# A nanobody against a Methanobrevibacter MIP18 family-like protein

The target is a MIP18 family-like domain-containing protein from Methanobrevibacter: MSEDIVSDIRNAIYPVLDPHMGISVIDMGIVQSIDVNDGVADIVIKPTNPACMSITRVAVQVKELAGRVEGVDKVHVKIIEHAMADTLNEMINRD

The starting nanobody is: QVQLQESGGGLVQPGGSLRLSCAASGTDSILLYAGWYRQAPGKERELVASIDYLGFADYAESVEGRFTISRDNVKNTLYLQMNSLKPEDTAMYYCRDMIRNSWGQGTQVTVSS

Modelled complex:
């Protein structure tokens, strides 16, 4: 049930790349967790460098692709361990 | 709040060039992830090119090699250099702040003989 949707989300966001390395954010360990409750997907991402502003494009791409998955009504992306995490999270999750 | 103003559109012959500009203004208006979209009559708005704060760019296949997105972080301005223009590039071009989900009013590009 929620594990099937989680797998679908992971597959949908797999094409999102770290722009410095050109490697999937899944394989890089940037995607820390994916949880789904009542159609709400909560995705935690952690940049490899706490100052890297390209985490913002990753967050947008992850949010868009995860939102296309059947069973996902809303996507919340949380950035952790970034110097500007609080500001970026407020901007990204404004719906 | 960010306000986006596009400029640089116009009428150009096939094979010609145009440079679009998008000036961002307002409180805390730095463009962290932004792009150019276009919408031709009767078609859906499509992403043409995007660029992040560090300068990493992505392009739609139909414009790769012909268009170049760039940014000036001091002026907080986004650019689209459009070379080798074709009639199918005719559209209203929009600047988007892809984080804040803010759009400009658009600038018309028309490629016609």
């Amino acid at each position: 049930m929620s594990e099937d949707i989680v797998s679908d989300i992971r597959n949908a966001i797999y094409p999102v790349l770290d722009p410095h390395m050109g490697i999937s954010v899944i394989d890089m360990g940037i995607v820390q967790s994916i949880d789904v409750n009542d159609g709400v997907a909560d995705i935690v991402i952690k940049p490899t460098n706490p100052a890297c502003m390209s985490i913002t494009r990753v967050a947008v791409q992850v949010k868009e692709l995860a939102g296309r998955v059947e069973g996902v009504d809303k996507v919340h992306v949380k950035i952790i361990e970034h110097a500007m995490a609080d500001t970026l999270n407020e901007m990204i999750n404004r719906d | 709040q960010v306000q986006l103003q596009e400029s640089g559109g116009g009428l150009v012959q096939p094979g010609g060039s145009l440079r679009l500009s998008c000036a961002a203004s307002g409180t805390d208006s730095i463009l962290l992830y932004a792009g150019w979209y276009r919408q031709a009559p009767g078609k859906e708005r499509e992403l043409v090119a995007s660029i992040d704060y560090l300068g990493f760019a992505d392009y739609a296949e139909s414009v790769e090699g012909r268009f170049t997105i760039s940014r000036d972080n001091v002026k907080n301005t986004l650019y689209l250099q459009m070379n080798s223009l074709k009639p199918e590039d005719t559209a209203m071009y929009y600047c988007r702040d892809m984080i804040r989900n803010s759009w400009g009013q658009g600038t018309q590009v028309t490629v016609s003989s």

Numbering is sequential along each chain, not by antibody convention. All structures here are computed, and every gain, loss or tie in binding is an estimate rather than a measurement.

The site is mostly helical. It offers the target's nonpolar M53, V60, M91 and I92, polar S54, T56 and Q61, and charged R57 and E64, with P19 and H20 in a neighboring loop. Each mutant is made from, and compared with, the reference: the best design so far.

## 1. Y to P at position 33

This CDR1 mutation leaves the nanobody a far weaker predicted binder. Binder Y33 lies against target R57 and V60 and hydrogen-bonds to Q61, whereas the mutant cannot be placed reliably. Proline lacks tyrosine's reach and hydroxyl and constrains the backbone, any of which may matter. Y33 stays.

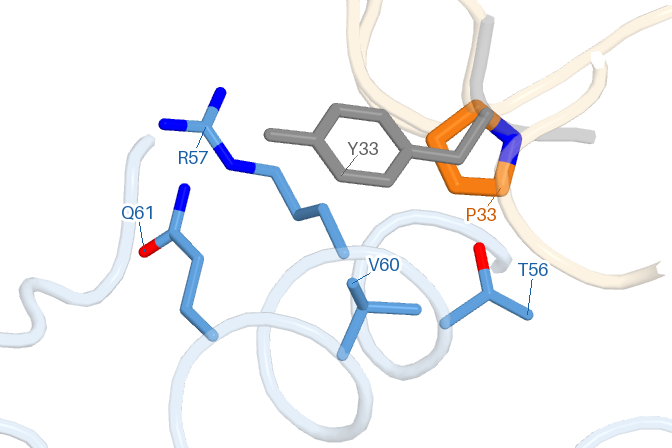
Y to P at position 33, overlaid on the reference pose, with the old side chain gray, the new one orange and target T56, R57, V60 and Q61 blue. The close-ups each come from a single predicted structure, whose polar contacts are dashed; the discussion ignores those that don't recur across predictions.

## 2. F to S at position 56 and D to T at position 58

This CDR2 double mutant is computed to be much the weaker binder. In the reference, binder F56 rests on target P19 and H20, and binder D58 forms a salt bridge with target R57. The mutant has no dependable bound structure. A ring and a charge disappear together, so neither can be blamed alone. Both mutations are dropped.

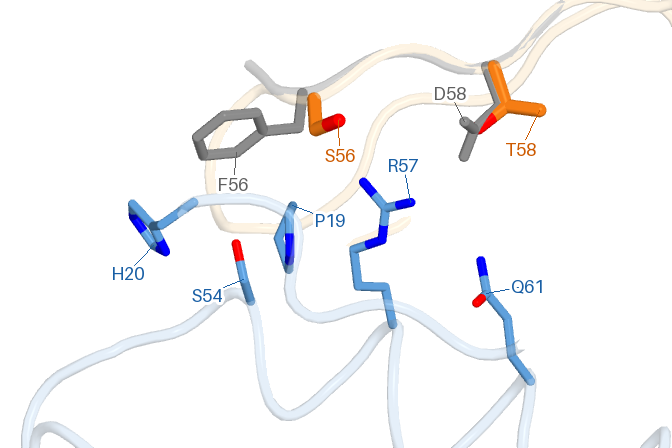
F to S at position 56 and D to T at position 58, overlaid on the reference pose near target P19, H20 and R57.

## 3. Y to W at position 53 and I to F at position 99

These mutations produce tighter predicted binding. In CDR2, binder W53 covers target M53 as tyrosine did. In CDR3, F99 keeps isoleucine's contacts with target T56, V60, M91 and I92 and also reaches L88. The backbone of binder L32 gains a hydrogen bond to target T56, while the L32 contact with target M53 and the bond from binder D52 to target S54 are lost.

Larger rings plausibly bury more nonpolar surface, though the credit cannot be divided. The double mutant becomes the reference.

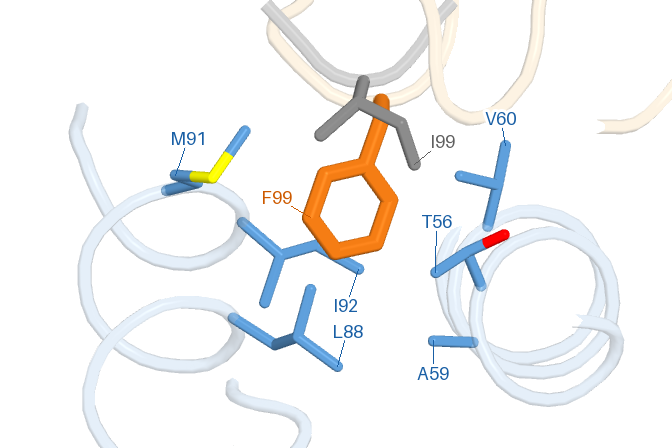
I to F at position 99, with target T56, V60, L88, M91 and I92.

## 4. F to Y at position 56

This mutation makes the modelled binding neither appreciably tighter nor looser. Binder Y56 still meets target P19, loses H20 and adds a backbone hydrogen bond to target R57. The changes may offset each other, and F56 is retained.

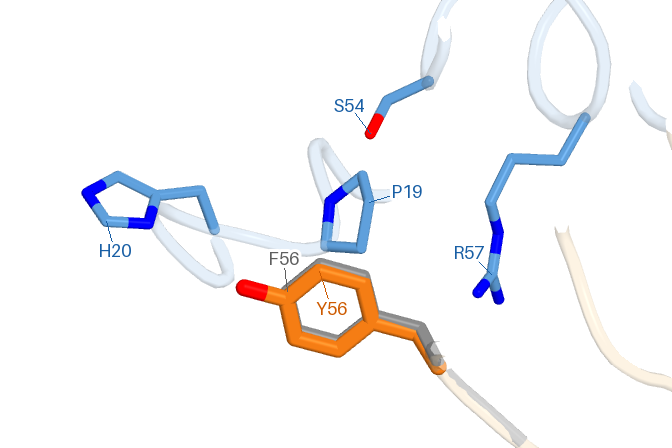
F to Y at position 56, with target P19, H20 and R57.

## 5. F to Q at position 99

With this mutation, the predicted association deteriorates sharply. Binder F99 nestles among target T56, V60, L88, M91 and I92, but the mutant finds no convincing placement. This largely nonpolar patch accepts isoleucine or phenylalanine and probably offers an amide little in return for shedding water. F99 stays.

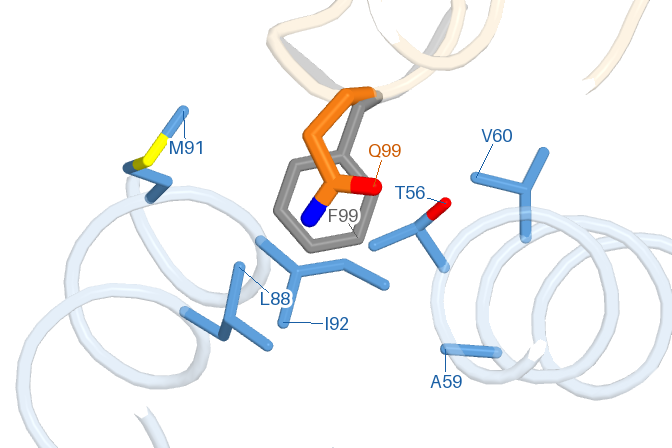
F to Q at position 99, overlaid on the reference pose among target T56, V60, L88, M91 and I92.

## 6. D to N at position 58

This mutant is expected to bind far less tightly than the reference, and its bound position is uncertain. Asparagine nearly matches aspartate in shape but cannot form binder D58's salt bridge with target R57. The charge therefore appears essential, and its loss could be enough to explain mutant 2. D58 is kept.

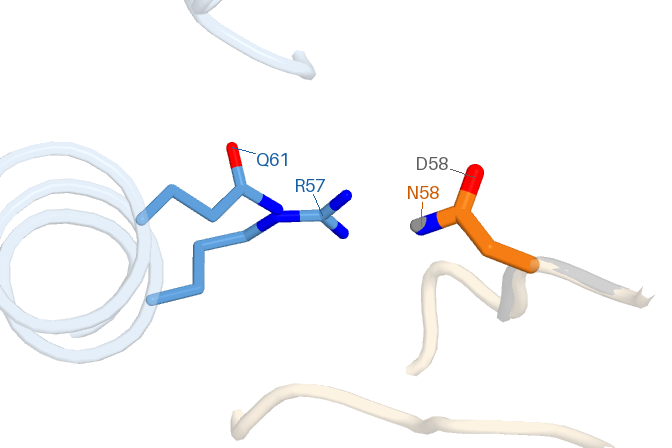
D to N at position 58, overlaid on the reference pose near target R57 and Q61.

## 7. Y to L at position 33

Leucine here leaves a much weaker predicted binder. Binder L33 still touches target R57 and V60 but cannot hydrogen-bond to Q61. Binder L32 also loses its bond to target T56, and binder F56 leaves target P19 and H20. Nonpolar contact alone seems insufficient to seat the surrounding loops, so Y33 remains.

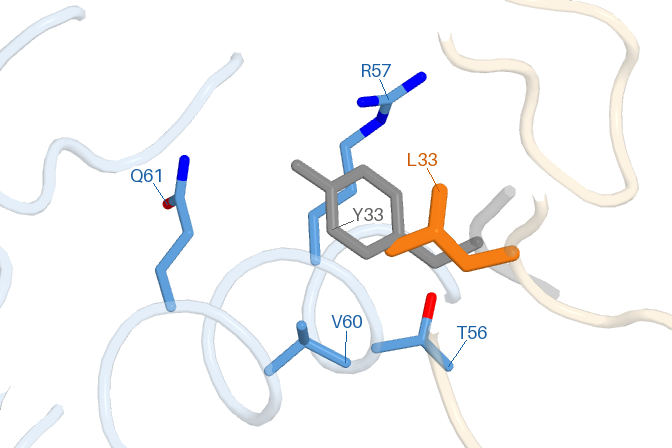
Y to L at position 33, with target R57, V60 and Q61.

## 8. L to E at position 54

This CDR2 mutant is the stronger binder by computation. Binder L54 only grazes target H20 and S54. Glutamate hydrogen-bonds to both, accepts bonds from the backbone of target M53 and S54, and lies against M53. Binder D52 also regains its bond to target S54.

A carboxylate likely suits this cluster of hydrogen-bond donors, which leucine cannot satisfy. The mutant becomes the reference.

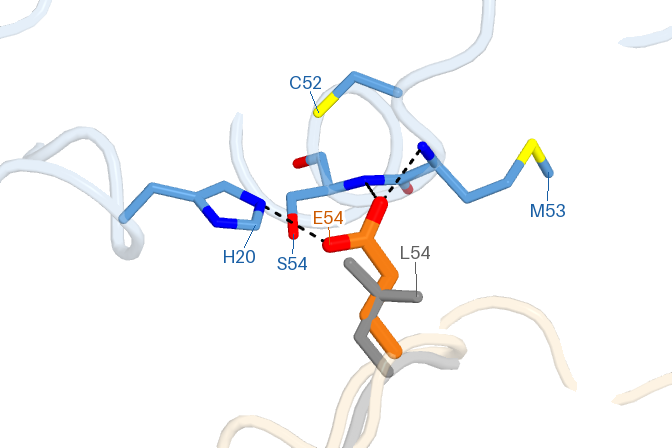
L to E at position 54, with target H20, M53 and S54.

## 9. I to T at position 30 and A to T at position 57

Together these produce essentially unaltered predicted binding. Binder position 30, in CDR1, makes no lasting target contact with either residue. In CDR2, binder A57 has none either, and T57 merely brushes target R57. Both seem peripheral, and neither mutation is kept.

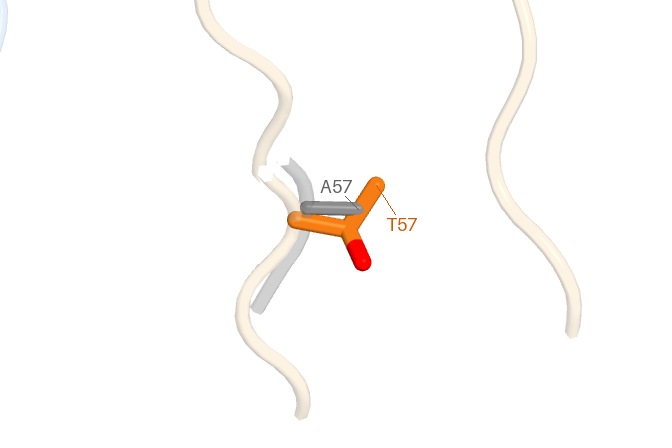
A to T at position 57, with no target residue close enough to be drawn.

## 10. I to T at position 30

Alone, this mutation leaves the modelled affinity about where it was. Again neither residue engages the target, which suggests that mutant 9 conceals no substantial opposing effects. Binder I30 stays.

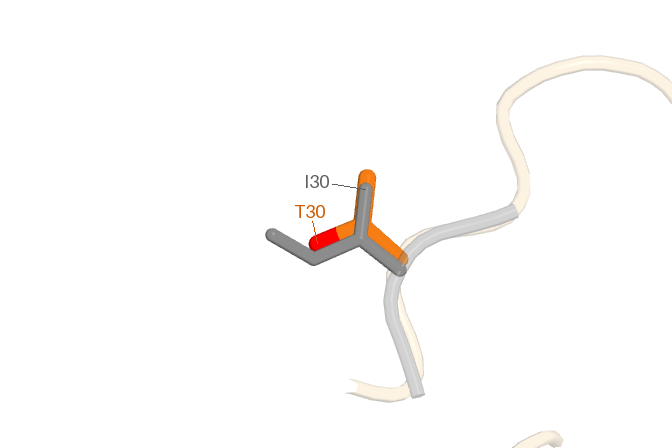
I to T at position 30, with no target residue near enough to show.

## 11. Y to H at position 33

With histidine here, the computed association deteriorates greatly, and no trustworthy complex emerges. Histidine is aromatic and can hydrogen-bond, but it is shorter and more polar than tyrosine. As with proline and leucine, it probably cannot both cover target R57 and V60 and reach Q61. Binder Y33 is retained.

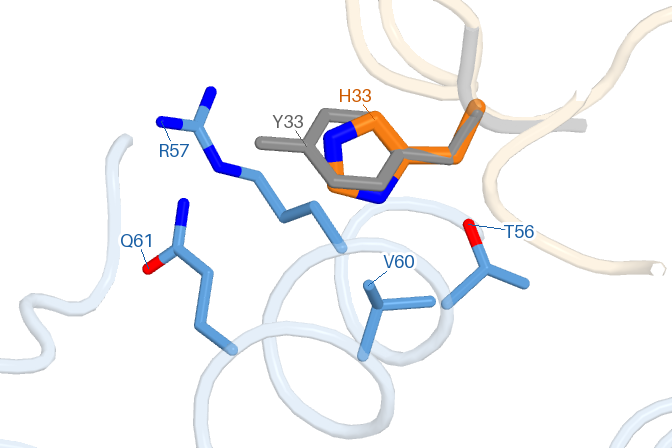
Y to H at position 33, overlaid on the reference pose near target R57, V60 and Q61.

## 12. R to L at position 100

This CDR3 mutant is predicted to bind more tightly than the reference. Binder R100 sits close to the similarly charged target R94. Leucine instead settles against target M91, and binder D28 in CDR1 gains a salt bridge with R94. Relief of repulsion and the new contacts probably all contribute. The mutant becomes the reference.

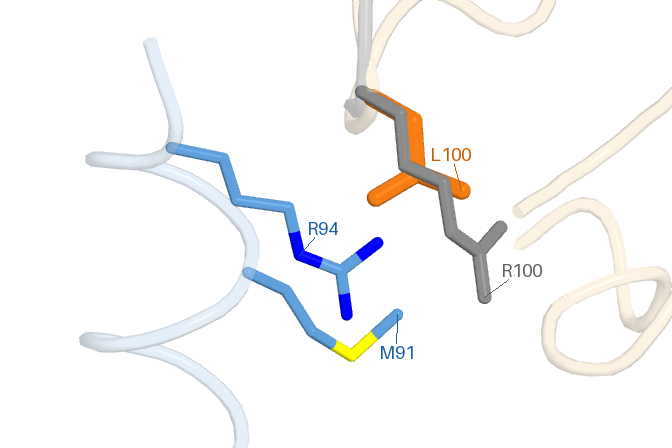
R to L at position 100, with target M91 and R94.

## 13. E to I at position 54 and M to F at position 98

This pair leaves a far weaker predicted binder. In CDR3, binder F98 contacts target V60 more fully than methionine does. Binder I54, however, only skims target H20, M53 and S54, without glutamate's hydrogen bonds, and binder D52 loses its bond to target S54. Mutant 8 points to position 54 as the likely cause, although F98 is untested alone. Both mutations are dropped.

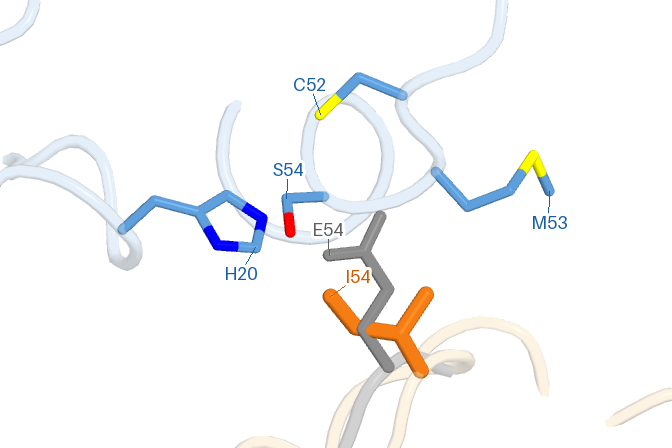
E to I at position 54, with target H20, M53 and S54.

## 14. R to I at position 96

This CDR3 mutant is computed to be the weaker binder. Binder R96 forms a salt bridge with target E64, while the short, neutral isoleucine makes no persistent contact. The bridge appears useful, though less critical than that of binder D58. R96 stays.

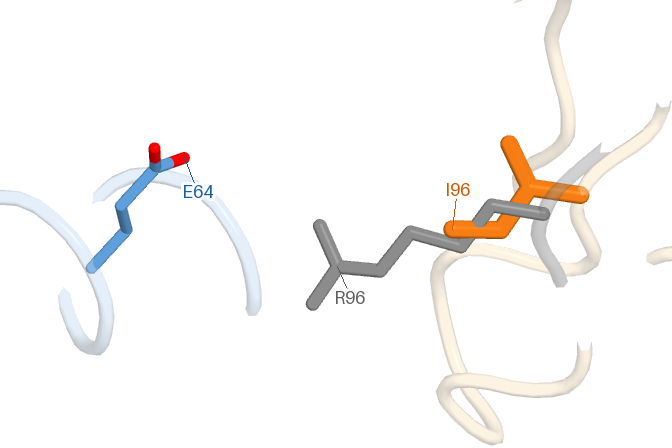
R to I at position 96, with target E64.

## 15. D to I at position 52 and R to N at position 96

These mutations produce much weaker predicted binding, with no reliable bound structure. In the reference, binder D52 hydrogen-bonds to target S54 and lies against R57 in a salt bridge, while binder R96 pairs with target E64. Both charges are removed. The loss exceeds that of mutant 14, hinting that D52 matters, but the different replacement at position 96 leaves this uncertain. Neither mutation is kept.

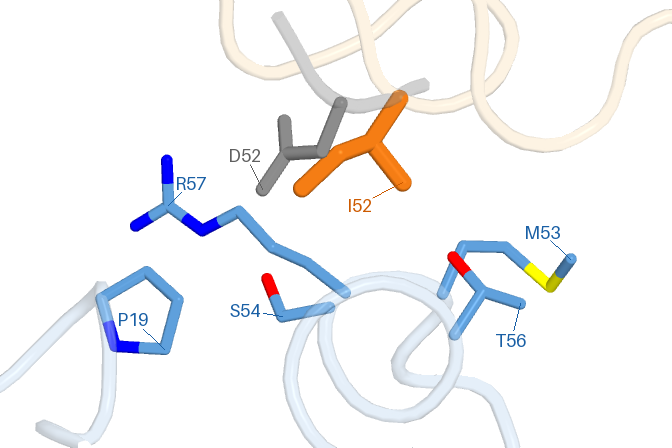
D to I at position 52, with target S54 and R57.

## 16. F to G at position 56 and L to A at position 100

This pair makes the nanobody a looser binder in the model. Binder G56 gives up target P19 and H20 and only grazes R57, while binder A100 hardly reaches target M91. Binder D52 loses its bond to target S54, and binder E54 its bond to that residue's backbone. Lost packing and a more flexible CDR2 may both contribute, but the effects cannot be separated. The reference stands.

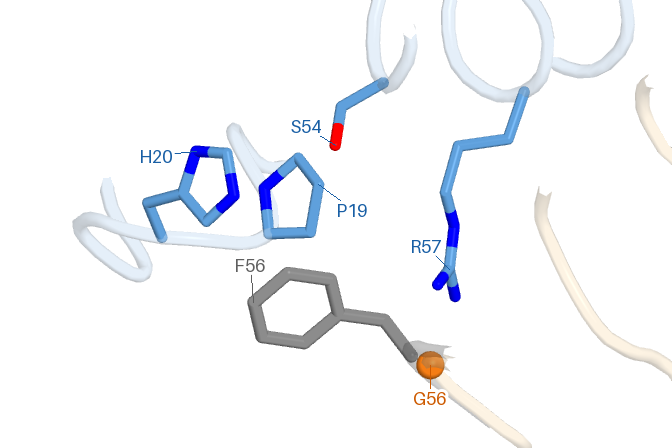
F to G at position 56, with target P19, H20 and R57.

## The final design

The best design overall is mutant 12, carrying Y to W at position 53, L to E at position 54, I to F at position 99 and R to L at position 100. Its interface is modelled with confidence, and it is predicted to bind far better than the starting nanobody.

Its sequence is: QVQLQESGGGLVQPGGSLRLSCAASGTDSILLYAGWYRQAPGKERELVASIDWEGFADYAESVEGRFTISRDNVKNTLYLQMNSLKPEDTAMYYCRDMFLNSWGQGTQVTVSS

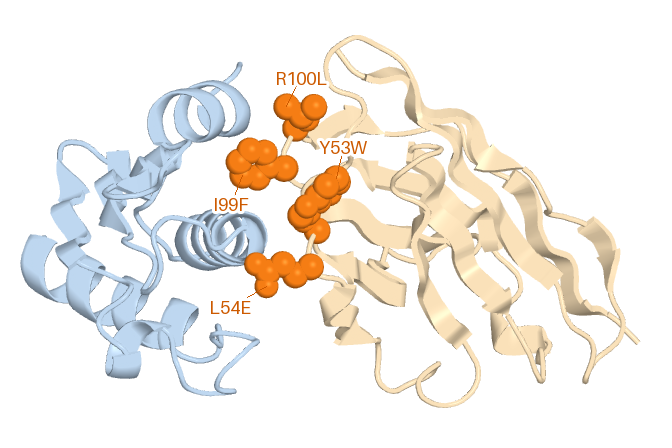
The final complex, with the target pale blue, the binder pale orange and the side chains that differ from the start as orange spheres.

## What the target asks of a binder

The predictions favor nonpolar packing surrounded by matched polar partners. Binder position 99 suits a large hydrophobic residue against target V60, L88, M91 and I92, with leucine at position 100 beside M91. Position 33 favors tyrosine, spanning target R57, V60 and Q61. Aromatic rings fit position 53, over target M53, and position 56, by target P19, where phenylalanine and tyrosine serve about equally.

Among charged residues, the predictions favor aspartate at binder position 58, and probably 52, facing target R57. They also favor glutamate at 54 for the donors around target H20, M53 and S54, and arginine at 96 for target E64.

They argue against neutralizing these charges, replacing binder Y33, making position 99 polar, shrinking positions 56 and 100 together, or placing a positive charge near target R94. Threonine at binder positions 30 and 57 makes little predicted difference.